# Side-chain replacements in an antibody Fv modelled against a bacterial HPr protein

The starting design was an antibody Fv whose modelled loops surrounded a largely helical patch on a bacterial HPr family phosphocarrier protein.

Target sequence: MKEFKYVITDAEGIHARPAGELVKAAKEFSSKITITKDGKSGDCKKIFGVMALAVKCGNEVTITVEGEDEEAAAAKIEEFMKSNM

Starting Fv: VH: EVQLVQSGAEVKKPGASVKVSCKASGYTYDGYLAHWVRQAPGQGLEWIGGILVSIDLIKYRQKFQGRVTMTADTSTSTVYMELSSLRSEDTAVYYCAREPGVIPPGSSDELTEVWGQGTLVTVSS VL: DVQVTQSPSSLSASVGDRVTITCRSSQSTEEESGLIELSWYLHKPGKAPQLLIYEASNRASGVPDRFSGSGSGTDFTLTISSLQPEDFATYYCMQRVGLISTFGQGTKVEIK

Predicted complex (target, then binder):
Amino acid sequence: MKEFKYVITDAEGIHARPAGELVKAAKEFSSKITITKDGKSGDCKKIFGVMALAVKCGNEVTITVEGEDEEAAAAKIEEFMKSNM
Amino acid sequence: EVQLVQSGAEVKKPGASVKVSCKASGYTYDGYLAHWVRQAPGQGLEWIGGILVSIDLIKYRQKFQGRVTMTADTSTSTVYMELSSLRSEDTAVYYCAREPGVIPPGSSDELTEVWGQGTLVTVSS
Amino acid sequence: DVQVTQSPSSLSASVGDRVTITCRSSQSTEEESGLIELSWYLHKPGKAPQLLIYEASNRASGVPDRFSGSGSGTDFTLTISSLQPEDFATYYCMQRVGLISTFGQGTKVEIK
């Protein structure tokens, strides 16, 4: 299991476009990918799993990745978030 | 195991309004997309609109814009759809559905899309 | 609004037949969210619609292997590899763009 934290810097938080792109990136991997904010969790492979957390600029999220490709998945998602969120 | 229970059948006159409720059992969190779909006699399914409850994101199909209002009461896990200025062509079975978002704490259950049983709304003169 | 057209509008088939239904959209689902948001539903009179396929090709939980979906862009296909008695129903594709969903007009699959 791999885990990392990230603080959202996009002024509009995780809105529909970045949420959809995060979901698309997550779907490249077979691992289970979970986004958590303030004790609430969503599936990163479902757009409403991400959007329903109402993540705003300055909020910290925890990404949890578990599966056979977890190393590659965690690295890719962290890079994606740093570049796009 | 979430179930959606809708309010009972309604008979209305043209020009009236109808408000249909959709209450979830076994689901206590407000992180979901709720949406409404109808089927008129002899017609296909028609999406009306949806609400992402946690962020108050509401979208309506253009033809219903101005006549439909969707609301949610998170304390009762209930979503409502109100359709005003009713016409005979609004006679249909109205379905609510929920697409999951937030995973309940301590849950490992697979979240799936859930549908209500349907509510017949009849508009007759 | 997006236009979604299914073909055929109806078909007659026997148990064991391979059935193919197509869905064509006026706009690609990927433009708003970056995702393929195309779903297939089964609907029987007196019952709520049942999700079969989401995101063009993924079977929903509990859906038999005989159902498969494919396609991208504006053209999508639902295939039933070997029709069973419980599969006689009306099938709908649904596309979501910009969080607005549009159903196709439906395809009625009848016995015989």

Numbering is sequential along each chain. Binder residues carry HC (heavy chain) or LC (light chain), and unprefixed residues belong to the target. All structures and outcomes came from computation, and none was measured in an assay.

Target F48 lay among HC L33, HC L52, HC E99, LC R96 and LC L99. HC S54 hydrogen-bonded to the backbone of A52, and HC I103 paired its backbone with that of S41. LC L35 rested against G20, V23, K24 and I47, while LC E55 formed a salt bridge with K27.

## Step 1: LC G34->F

LC G34->F, in CDR-L1, left predicted binding unchanged. The glycine had only grazed R17 and K24, whereas the ring lay against R17, G20 and E21. Neighbouring LC L35 lost G20, V23 and K24, so the new packing may simply have displaced the old. The starting design remained the baseline.

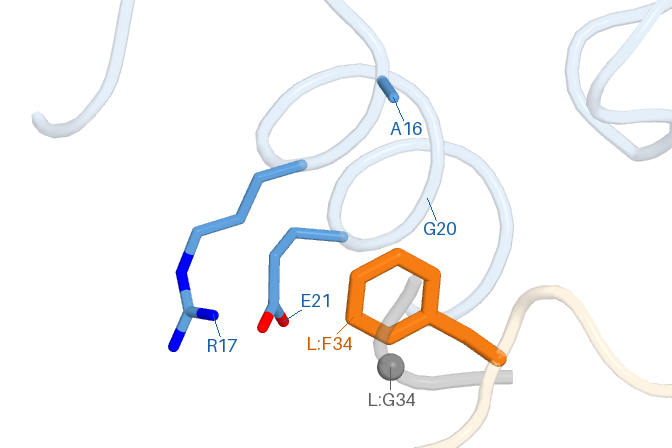
LC G34->F is shown near A16, R17, G20 and E21, with the old side chain gray, the new one orange and target residues blue. Only one of the repeated predictions is pictured each time, with dashes for its possible hydrogen bonds; the text counts only contacts that most of the models share.

## Step 2: LC E55->R

Predicted binding was reduced by LC E55->R in CDR-L2. The arginine hydrogen-bonded to the K45 backbone, but it put a positive charge beside K27, where the salt bridge had been, and the pose shifted. Repulsion probably outweighed the new bond.

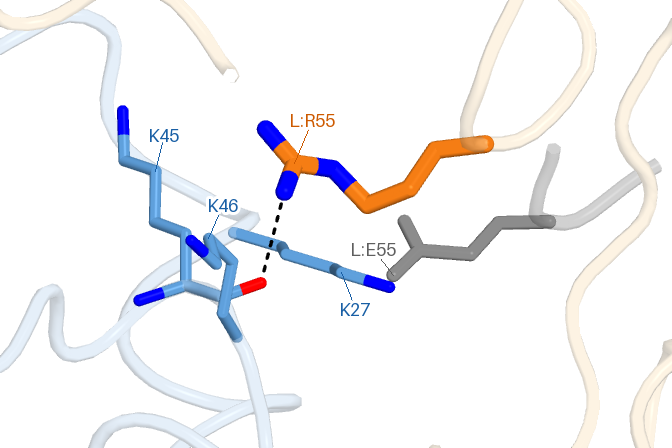
LC E55->R is shown with K27, K45 and K46.

## Step 3: HC G31->A and LC R96->Y

With HC G31->A and LC R96->Y, the modelled interface deteriorated. The CDR-H1 alanine lost the glycine's faint contact with A52, while the CDR-L3 tyrosine packed against F48 as the arginine had. These small differences did not explain the result or single out either replacement.

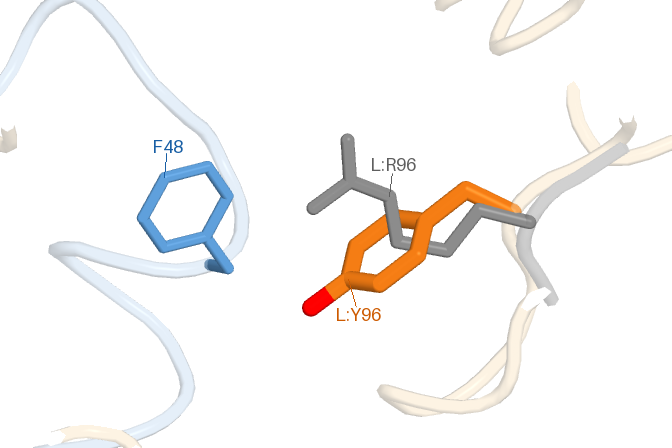
LC R96->Y appears beside F48, with the old binder overlaid on the new pose.

## Step 4: HC L33->I and LC S33->G

HC L33->I and LC S33->G were together predicted to be tolerated, and the baseline stood. The CDR-H1 isoleucine kept a hydrophobic contact with F48. In CDR-L1, both serine and glycine only skimmed the target around E21, so there was apparently little to lose.

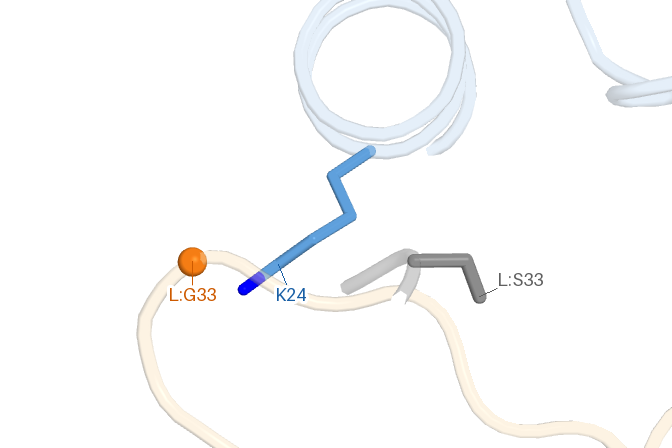
LC S33->G appears near K24, with the old binder overlaid on the new pose.

## Step 5: HC S54->L

HC S54->L, in CDR-H2, made the Fv far less likely to bind, by the model. The serine had sat against A52 and bonded to its backbone, but the variant could not be placed reliably. Leucine may have been too bulky for such a close approach.

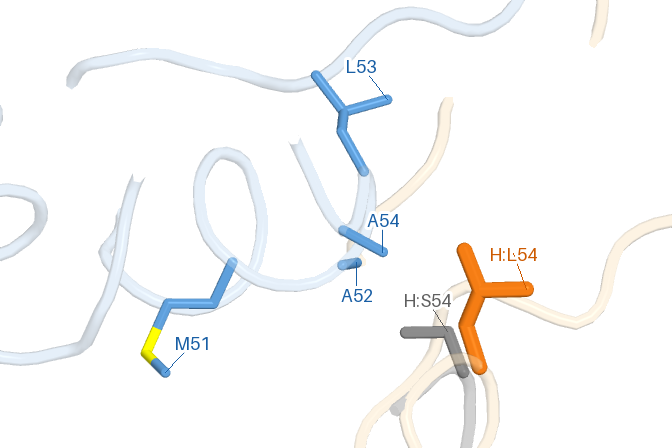
HC S54->L is shown with M51, A52, L53 and A54.

## Step 6: LC S33->L and LC E37->W

The CDR-L1 pair LC S33->L and LC E37->W was predicted to be severely damaging. The serine had lightly touched the region around G20, and the glutamate had brushed I47. The variant yielded no dependable pose. Crowding was plausible, though either larger side chain could have caused it.

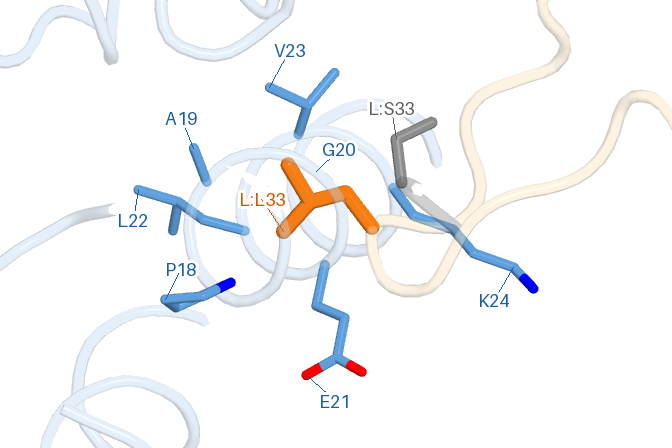
LC S33->L is overlaid on the earlier pose, beside target residues P18 to K24.

## Step 7: LC E55->K

LC E55->K sharply reduced predicted binding. It removed the acidic partner of K27, and the model found no convincing placement. Arginine had also fared poorly here, suggesting that this lysine-rich part of the target disfavored a positive charge.

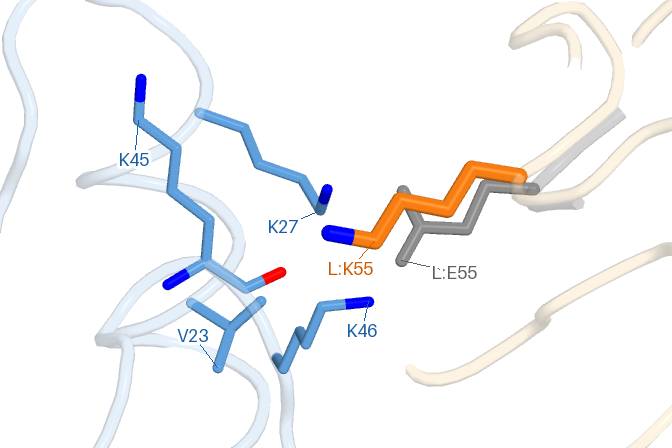
LC E55->K is overlaid on the earlier pose, with V23, K27, K45 and K46.

## Step 8: LC S33->D

Predicted binding was unchanged after LC S33->D, which was not kept. The serine's glancing contacts narrowed to a light touch on G20. Although R17 had been near the serine, the aspartate formed no salt bridge with it.

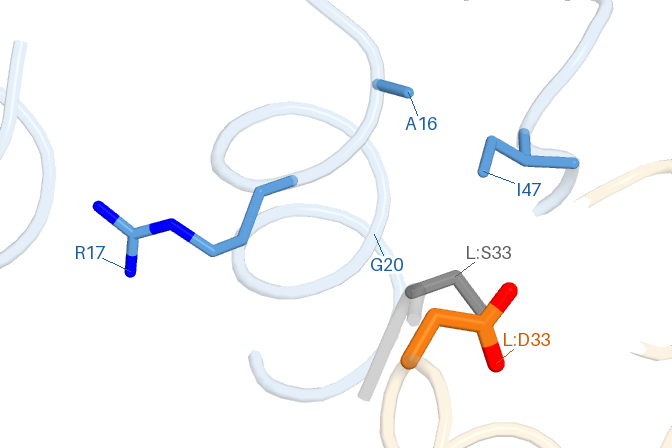
LC S33->D is shown with A16, R17, G20 and I47.

## Step 9: LC R96->E

The LC R96->E variant was expected to be a weaker binder. Glutamate still lay against F48, so the contacts offered no clear cause. As in the tyrosine variant, merely touching F48 did not seem sufficient to stand in for arginine.

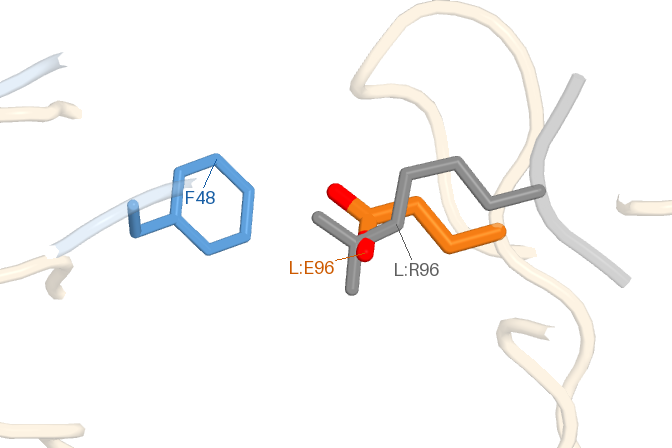
LC R96->E is shown beside F48.

## Step 10: LC S33->Q and LC E37->L

Combining LC S33->Q with LC E37->L reduced predicted binding. Glutamine stayed at the fringe of A16, R17, G20 and E21, and leucine lost the glutamate's slight contact with I47. Both variants lacking LC E37 had lost ground, hinting that it mattered, but it was never replaced alone.

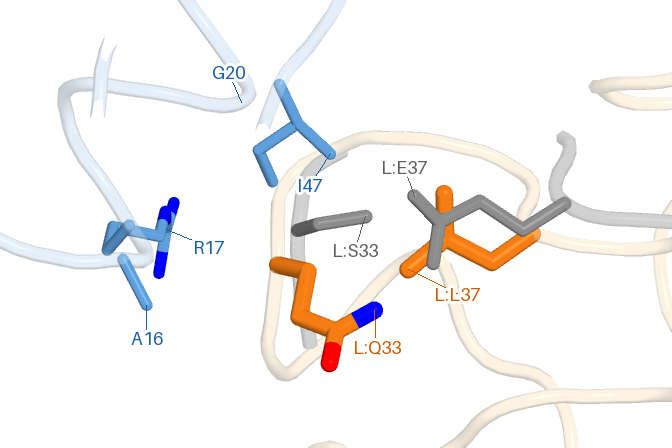
LC S33->Q and LC E37->L are shown with A16, R17, G20 and I47.

## Step 11: HC S54->I

HC S54->I was predicted to be damaging. Isoleucine packed against A52 without the serine's hydrogen bond, and the salt bridge between LC E55 and K27 also disappeared. The extra bulk may have disturbed how the Fv sat.

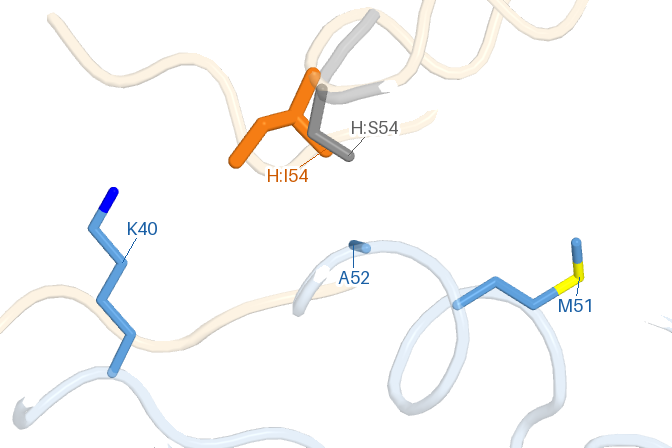
HC S54->I is shown with K40, M51 and A52.

## Step 12: HC L52->F and HC S54->T

Together, HC L52->F and HC S54->T left predicted binding unchanged and were not carried forward. Phenylalanine retained F48 but lost M51, and threonine touched A52 without the hydrogen bond. Small size therefore seemed more important than that bond at HC position 54, although the phenylalanine could have compensated.

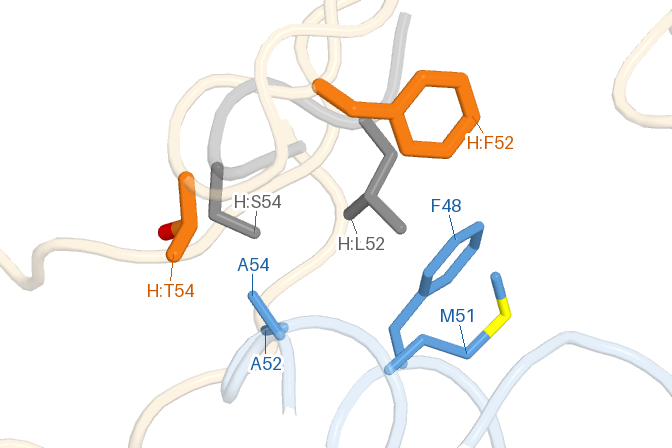
HC L52->F and HC S54->T are shown with F48, M51, A52 and A54.

## Step 13: HC G101->F

The modelled interface improved with HC G101->F in CDR-H3, and this variant became the baseline. Glycine had only brushed the surface. Phenylalanine packed against K46, F48, G49 and A52, and its backbone hydrogen-bonded to that of D43. The ring probably filled spare room over the small G49 and A52, outweighing losses that included the HC S54 hydrogen bond and the HC E99 contact with F48.

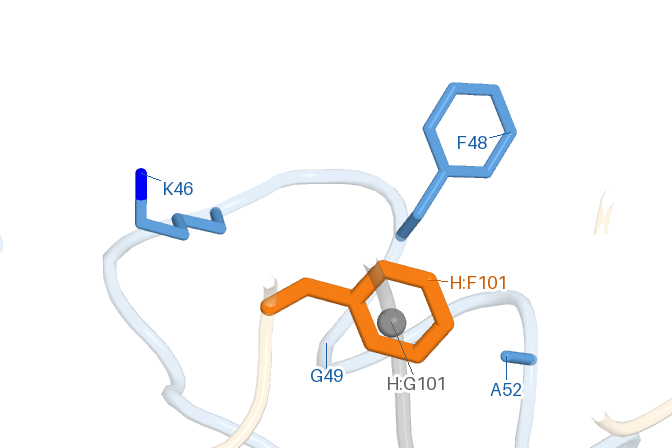
HC G101->F is shown with K46, F48, G49 and A52.

## Step 14: LC E31->W

Against the new baseline, LC E31->W in CDR-L1 reduced predicted binding. A backbone hydrogen bond to R17 gave way to packing against A16, I47 and M51. That hydrophobic contact apparently did not repay the lost polar interaction or the cost of accommodating tryptophan in this loop.

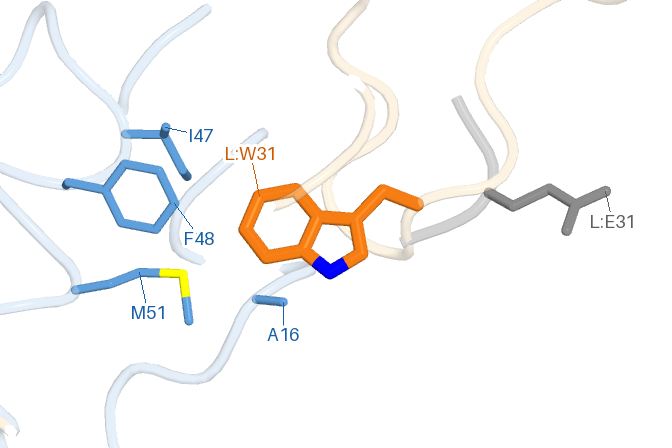
LC E31->W is shown with A16, I47, F48 and M51.

## Step 15: HC P104->L

HC P104->L was predicted to be advantageous and joined the baseline. Neither residue touched the target consistently, so direct contacts did not explain the gain. Removing proline may have let the CDR-H3 backbone settle more favorably.

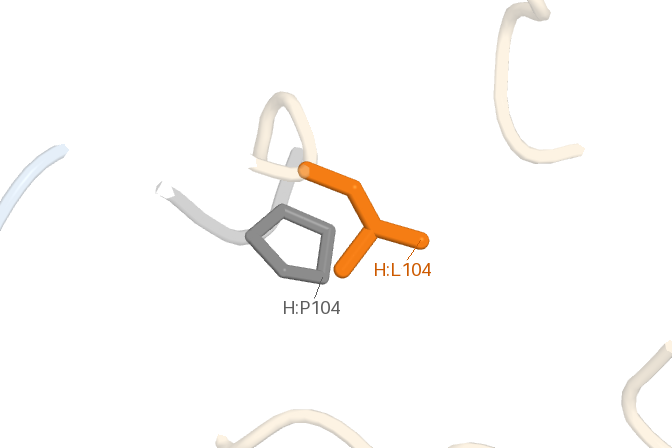
HC P104->L is shown with no target residue near enough to draw.

## Step 16: LC E32->L and LC G98->F

With LC E32->L and LC G98->F, the Fv was expected to be a stronger binder, and both were kept. The CDR-L1 leucine lost the glutamate's faint contacts with A16 and R17. In CDR-L3, where glycine had scarcely reached F48, phenylalanine covered the hydrophobic patch of A16, I47, F48 and M51. The pose shifted, restoring the HC S54 bond to A52 and breaking the HC F101 bond to D43. The new packing was a plausible contributor, but neither replacement was tested alone.

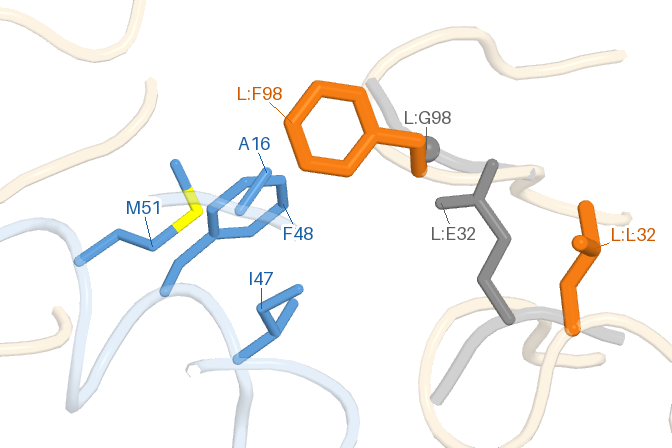
LC G98->F and LC E32->L appear with A16, I47, F48 and M51, with the old binder overlaid on the new pose.

## Step 17: HC S54->L and LC F98->R

After HC S54->L and LC F98->R, the modelled interface deteriorated greatly. Leucine exchanged the hydrogen bond to A52 for packing, and arginine made no lasting contact with the patch the ring had covered. The Fv moved, and HC V102 lost K40 and A52. A charge likely suited that patch poorly, but HC S54->L had already been very damaging alone, so the arginine's share was unknown.

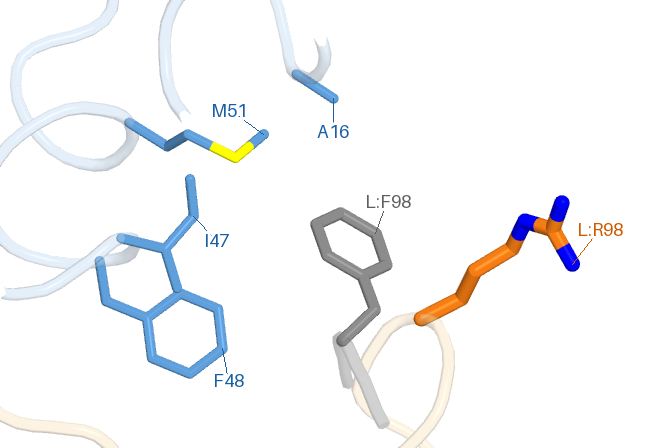
LC F98->R is shown with A16, I47, F48 and M51.

## The resulting design

The best design came from step 16 and carried HC G101->F, HC P104->L, LC E32->L and LC G98->F. Its predicted binding was greatly improved over the start, and its interface was modelled with confidence.

Final Fv: VH: EVQLVQSGAEVKKPGASVKVSCKASGYTYDGYLAHWVRQAPGQGLEWIGGILVSIDLIKYRQKFQGRVTMTADTSTSTVYMELSSLRSEDTAVYYCAREPFVILPGSSDELTEVWGQGTLVTVSS VL: DVQVTQSPSSLSASVGDRVTITCRSSQSTEELSGLIELSWYLHKPGKAPQLLIYEASNRASGVPDRFSGSGSGTDFTLTISSLQPEDFATYYCMQRVFLISTFGQGTKVEIK

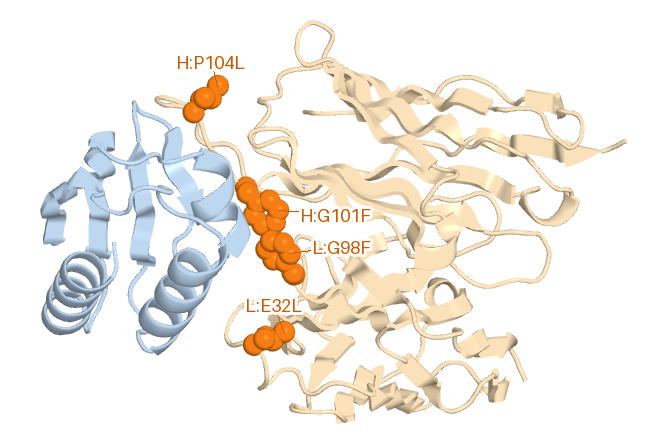
The final complex is shown with the target pale blue, the binder pale orange and the side chains that differ from the start as orange spheres.

## What the predictions favored

The predictions favored a hydrophobic enclosure around target F48, formed by HC L33, HC L52, HC F101, LC F98 and LC L99. Aromatic rings at HC position 101 and LC position 98 extended it toward K46 and G49 and toward A16, I47 and M51, although only the first was tested in isolation.

Around this core, the favored design had a small polar residue at HC position 54 beside A52, backbone pairing between HC I103 and S41, and leucine rather than proline at HC position 104, which ultimately touched K40. It also kept acidic LC E55 facing the lysines, paired first with K27 and finally with K46.

The predictions argued against a positive charge at LC position 55, leucine or isoleucine at HC position 54, tryptophan at LC position 31 and glutamate in place of LC R96. Added bulk along CDR-L1 brought no demonstrable gain, even where it created new contacts.